Researcher: The target is aminomethyltransferase from a bacterium, an enzyme of the glycine cleavage system, and the sequence here may be only one of its domains. The binder is a minibinder of 64 residues.
Target sequence: MLDTTSTLKRTPFYARHLALGAKMVPFAGFEMPIQYEGIVAEHRAVRGGVGVFDVSHMGEIRLRGPGAKAYANRLVTNEVATVPEGKAVYTPMCLESGGIVDDLLVYASGRDRLLVVNAANFEKDLAWIRAHAPSDVTVQDENEDTAQLAVQGPGAEAVLARLYGDRVKSLEFYTFFEEGSGRDWRLVSRTGYTGEDGFEVYVRPSRALETWDRIFEAGAPALIRPIGLGARDTLRLEMGYCLYGNDIDETTNPLEAGLAWTVRFDKEDFIGKQPLVAAQRDGVGRKLVGLVLDGERIPRHGFEVSAQGRAVGTVTSGSMGISIGKPVAMAYTDKDHTRRGLKLEVRTRGQETPATVTGRPMYTMGSVRAPKPRRAE
Starting binder sequence: MTEEDFKKFSTDQLVKIFLNAKEGDLDFLEQRGIVSVLQDRLGDDDPNFIKVVKKYKDFIKNTS
How does the starting design sit on the target?

Modeller: It has no pose that can be trusted, so its contacts can't be read residue by residue. Everything we discuss, poses and binding effects alike, is computed by models and isn't an experimental finding. Each swap is judged against the parent sequence, meaning the best design so far.

Researcher: The first step is R32Q, in the binder's third helix. What does the arginine do beforehand, and what follows?

Modeller: Nothing reliable can be said of R32, because the starting pose is uncertain. The swap outperforms the starting design in silico by a large margin, so R32Q is carried forward. Q32 now packs against target I298, and its side chain hydrogen-bonds to S319 and to the backbone of M320. A likely reason is charge: glutamine keeps the hydrogen bonding but brings no positive charge to a surface that has arginines of its own.

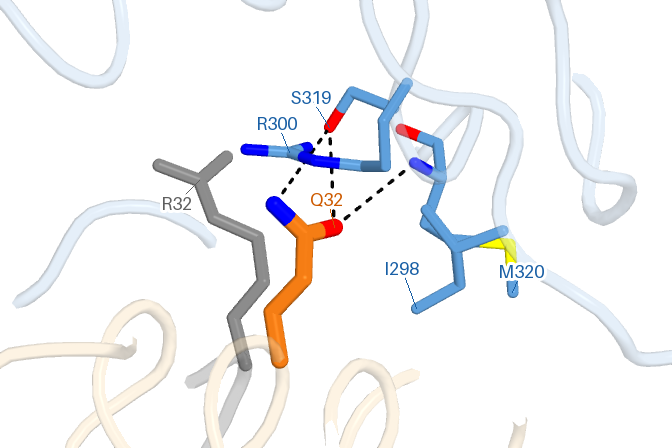
Close-up of R32Q with target residues I298, R300, S319 and M320; the old side chain is gray, the new one orange and the target's residues blue. Throughout, dashed lines are the polar contacts of just the one model drawn; the discussion ignores those that don't recur across predictions.

Researcher: Next is K57H, in the fourth helix. What would the histidine replace?

Modeller: K57 lies against target E296 and forms a salt bridge with it. The swap is predicted to be damaging, so the parent sequence keeps its lysine. H57 still hydrogen-bonds to E296 and gains packing on M320, but the salt bridge is gone, and binder F59 loses its packing on V40. Histidine is mostly uncharged at neutral pH, so it probably answers the glutamate less well than lysine does.

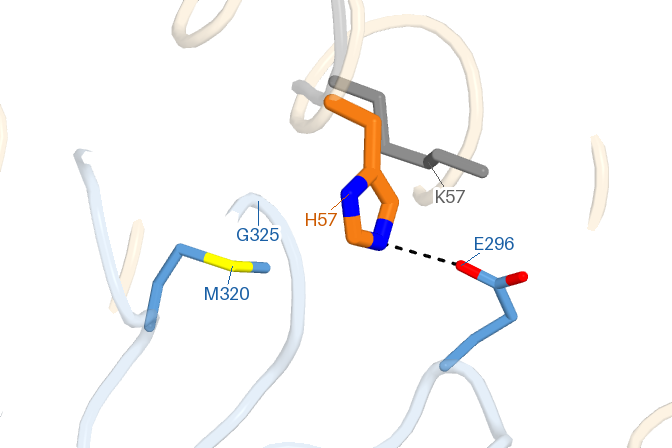
Close-up of K57H with target residues E296, M320 and G325.

Researcher: D44G is in the loop between the third and fourth helices. Does that aspartate have a partner?

Modeller: It does: D44 forms a salt bridge with target R297. Predicted binding is reduced by the swap, and D44 stays. G44 only brushes R297 and Q351. Elsewhere Q32 gains packing on S319, while F59 loses V40. Glycine has no side chain to offer the arginine, and the missing charge pair is the likeliest cause.

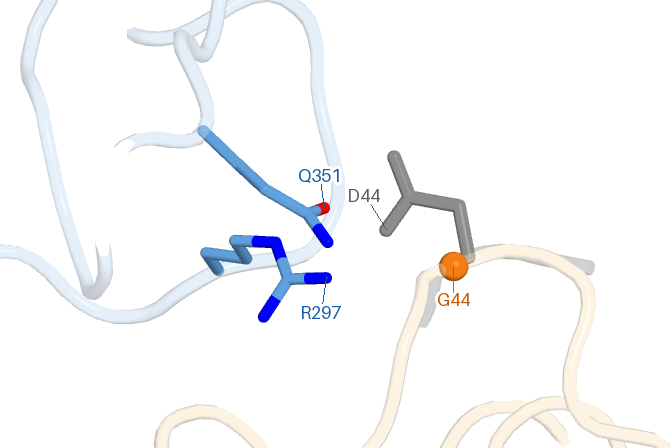
Close-up of D44G with target residues R297 and Q351.

Researcher: Now the very last residue, S64T. It's a small change at a loose end of the chain.

Modeller: S64 makes only slight contact with target A41. Even so, predicted affinity rises, and S64T joins the parent sequence. T64 touches A41 just as lightly. Further away, Q32 gains packing on S319, while V35 and Y56 both lose I298. Those shifts point in both directions, so the contacts don't explain the gain.

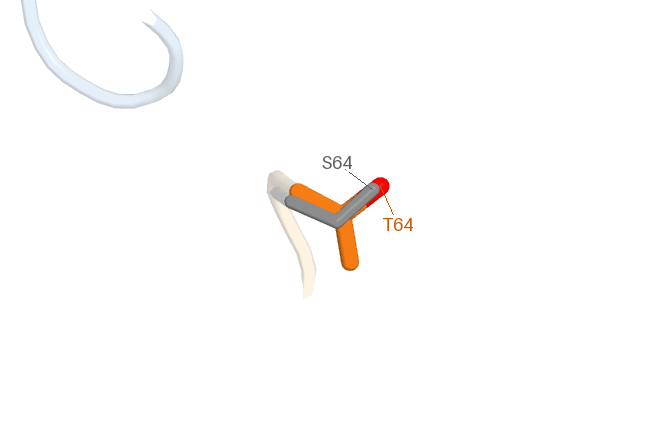
Close-up of S64T; no target residue is close enough to be drawn.

Researcher: K61E reverses a charge near the end of the fourth helix. What is close to it?

Modeller: Target R44, though K61 hardly reaches it. The swap is predicted to be strongly harmful, and the lysine stays. E61 meets R44 just as faintly. On charge alone, an acid near an arginine might be expected to help, so the modelled contacts leave this large loss unexplained.

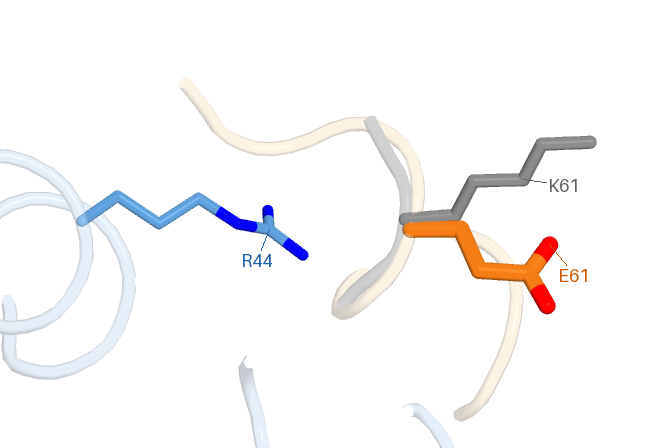
Close-up of K61E with target residue R44.

Researcher: E30L puts a greasy side chain at the start of the third helix. Does E30 touch the target?

Modeller: Not steadily. The swap underperforms in silico, and E30 is kept. L30 finds no steady contact either, but its neighbours shift: F28 loses T234 and I322, and Q32 loses S319, while Y56 gains I298. Leucine seems to give up a charge without finding a hydrophobic partner, though the lost contacts nearby may matter as much.

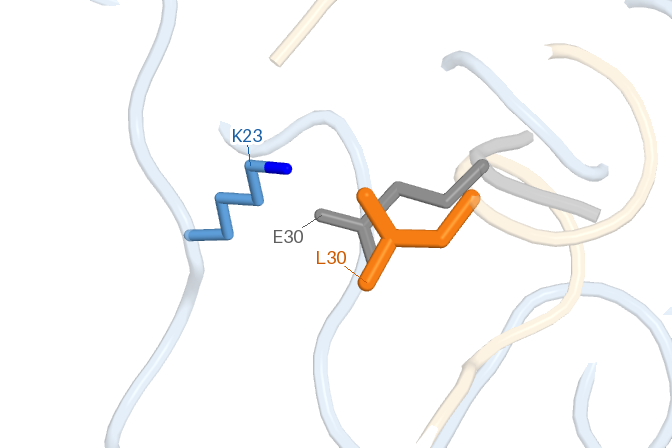
Close-up of E30L with target residue K23.

Researcher: Q39Y, also in the third helix, trades an amide for a large aromatic ring. What is at stake?

Modeller: Quite a lot. Q39 packs on target R297 and I298, its backbone hydrogen-bonds to R297, and its side chain hydrogen-bonds to the backbone of I298. With tyrosine, predicted affinity falls sharply, and the parent sequence is unchanged. The model no longer settles on a trustworthy pose, so Y39's contacts can't be read. Size is the probable problem: the ring is much bulkier than the amide it replaces.

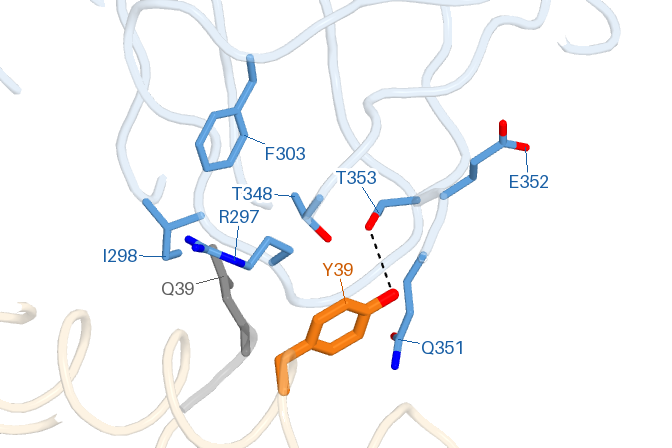
Close-up of Q39Y with target residues R297, I298, F303, T348, Q351, E352 and T353.

Researcher: R41H is two positions along. Is that arginine doing anything at the interface?

Modeller: It has no steady contact with the target. The swap is predicted to be advantageous, and H41 is carried forward. The new side chain just grazes target R349. Less positive charge beside an arginine may help, but so faint a contact is weak evidence.

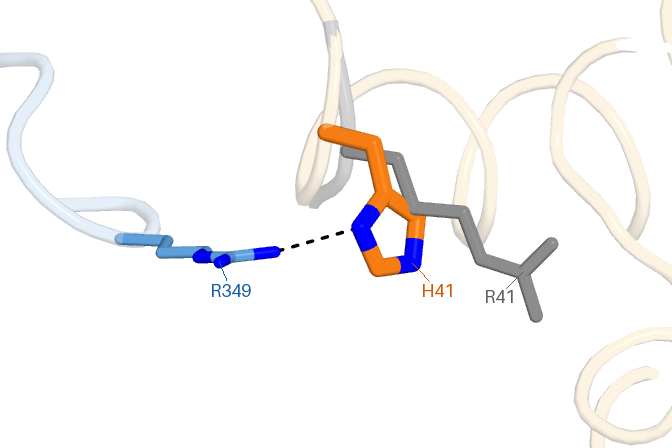
Close-up of R41H with target residue R349.

Researcher: Y56F removes a single hydroxyl, back in the fourth helix. Where does the tyrosine sit?

Modeller: Its ring packs on target M320. Predicted binding is improved by the swap, and F56 enters the parent sequence. The phenylalanine packs on M320 as before. Since no hydrogen bond from the tyrosine to the target is seen, the hydroxyl was perhaps only a polar group beside a greasy methionine.

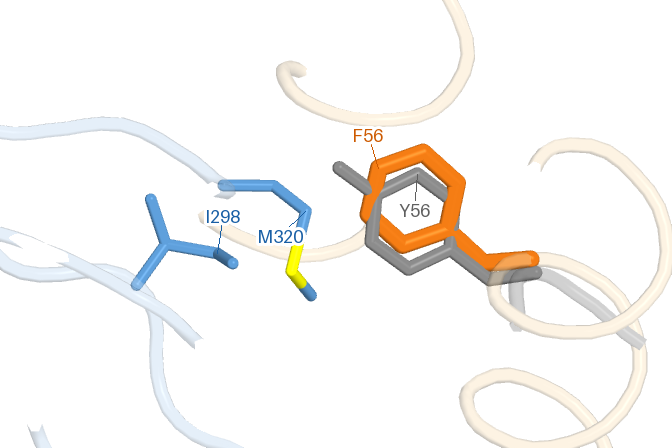
Close-up of Y56F with target residues I298 and M320.

Researcher: F49W exchanges one aromatic for a larger one, at the start of the same helix.

Modeller: F49 packs on target R297. The swap is predicted to be neutral, and the parent sequence keeps phenylalanine. W49 covers both R297 and E296, and K57 also gains packing on E296, yet none of this shifts the prediction. Either ring can apparently lie against the arginine, and the extra size adds little.

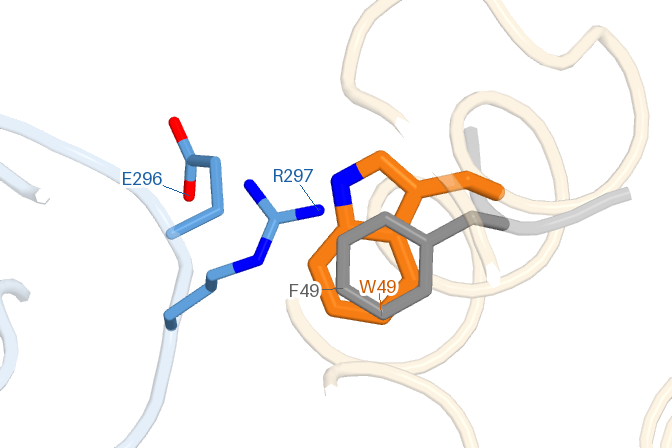
Close-up of F49W with target residues E296 and R297.

Researcher: S36K places a long, charged side chain in the third helix. What does the serine touch?

Modeller: Target R300, which it packs against. The lysine is predicted to be severely damaging, and S36 stays. K36 still packs on R300, but the surroundings rearrange: D27 gives up its salt bridge with K23 and its packing on Q35 for contacts with G38 and I39, D25 takes over the bond to K23, and F28 loses I39. Two positive charges side by side probably repel.

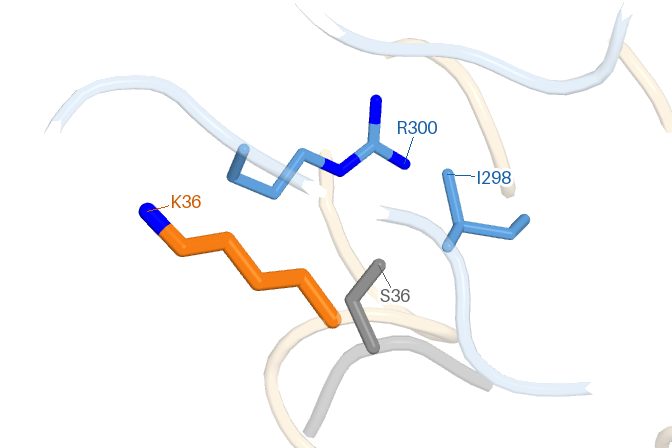
Close-up of S36K with target residues I298 and R300.

Researcher: K57A returns to the lysine that pairs with E296. Histidine kept some polarity there; alanine keeps none.

Modeller: The salt bridge between K57 and target E296 is still present in the parent sequence. Removing it is predicted to be very harmful, so K57 remains. A57 scarcely meets E296, and L29 loses its packing on I34. Q39 gains T348 and D40 gains a salt bridge with R349, but these don't make up for it. As with histidine, the loss fits a glutamate left without its positive partner.

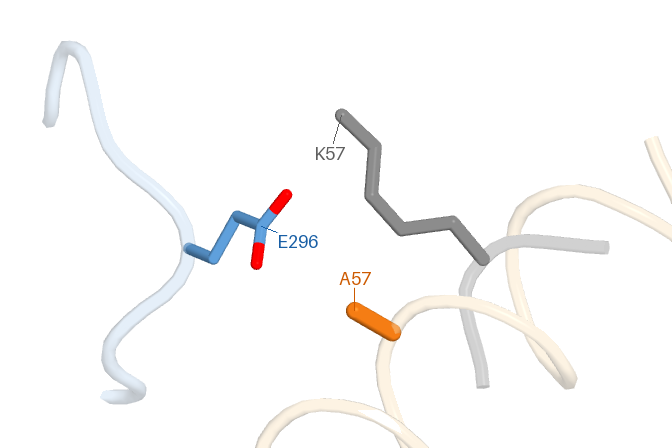
Close-up of K57A with target residue E296.

Researcher: K51M is in the fourth helix too. Does that lysine face the target?

Modeller: It makes no steady contact. The swap is predicted to be tolerated, leaving binding about level, and K51 is retained. M51 doesn't reach the target either, which fits the lack of effect.

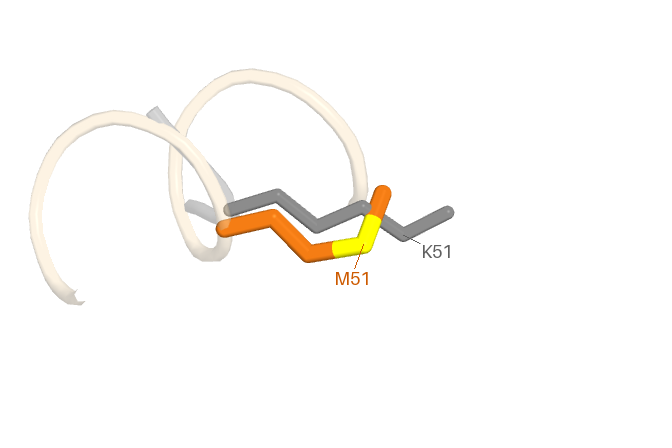
Close-up of K51M; no target residue is close enough to be drawn.

Researcher: S36V goes back to the position beside R300, this time with a compact hydrophobic side chain.

Modeller: S36 still packs on target R300 alone. With valine, the design outperforms the parent sequence in silico, and S36V is carried forward. V36 packs on both I298 and R300, while Q39 gives up its packing on I298. Valine probably suits the isoleucine because it is hydrophobic, and unlike lysine it brings no charge towards R300.

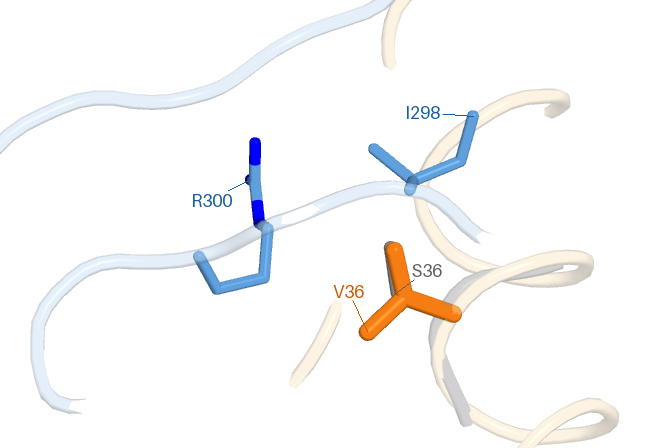
Close-up of S36V with target residues I298 and R300.

Researcher: T63N is next to the end of the chain. What does the threonine hold?

Modeller: T63 packs on target V40 and A41, and its backbone hydrogen-bonds to R44. The swap is predicted to be harmless, with no real change in affinity, and T63 stays. N63 loses A41 but keeps V40 and the backbone bond. That bond doesn't rely on the side chain, which may be why the swap matters so little.

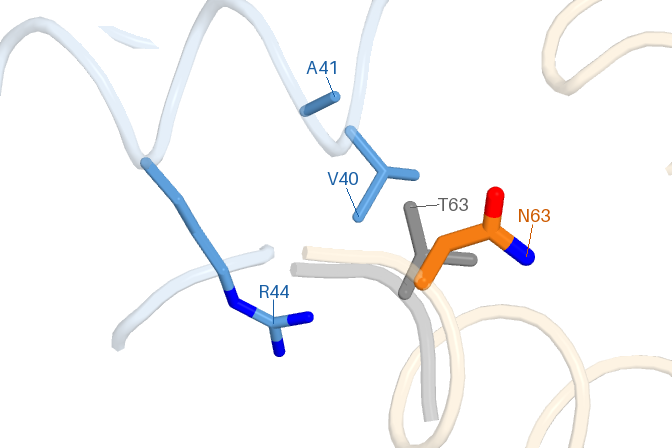
Close-up of T63N with target residues V40, A41 and R44.

Researcher: Which design comes out on top?

Modeller: The parent sequence as it now stands, with R32Q/S36V/R41H/Y56F/S64T. It is predicted to bind far better than the starting design, and its modelled interface is confident.
Final binder sequence: MTEEDFKKFSTDQLVKIFLNAKEGDLDFLEQQGIVVVLQDHLGDDDPNFIKVVKKFKDFIKNTT

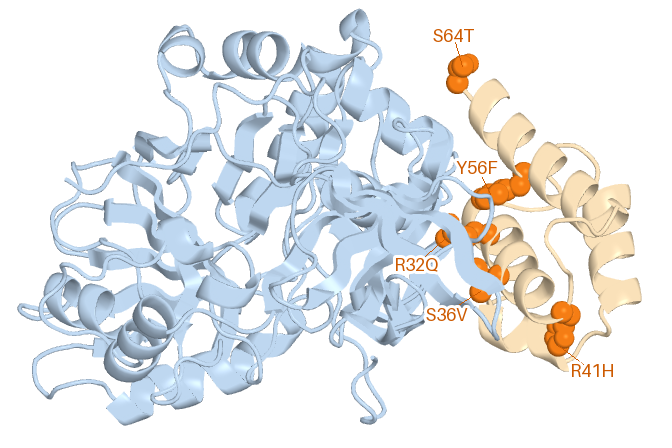
The whole final complex, with the target in pale blue, the binder in pale orange and the side chains that differ from the start as orange spheres.

Researcher: So what does this target want from a binder?

Modeller: The predictions favor a third helix that meets I298, S319 and M320 with an uncharged, hydrogen-bonding Q32 and a compact, hydrophobic V36. Lysine at 36 is best avoided, and so is tyrosine at 39, where glutamine holds R297 and I298.

Charges should be matched. K57 belongs opposite E296, since both histidine and alanine lose ground, and D44 belongs opposite R297. The final model also pairs E3 with R300 and D27 with K23, though neither was tested by a swap.

Researcher: And the greasy contacts?

Modeller: F56 on M320 is favored over tyrosine, and position 49 accepts either phenylalanine or tryptophan. F28, L29, F59 and I60 cover hydrophobic residues including I34, I39, V40, M320 and I322, but they too are untested.

Some preferences come without a clear reason: keep K61 and E30, and favor H41 and T64. Positions 51 and 63 look more forgiving, at least for the single swap tried at each.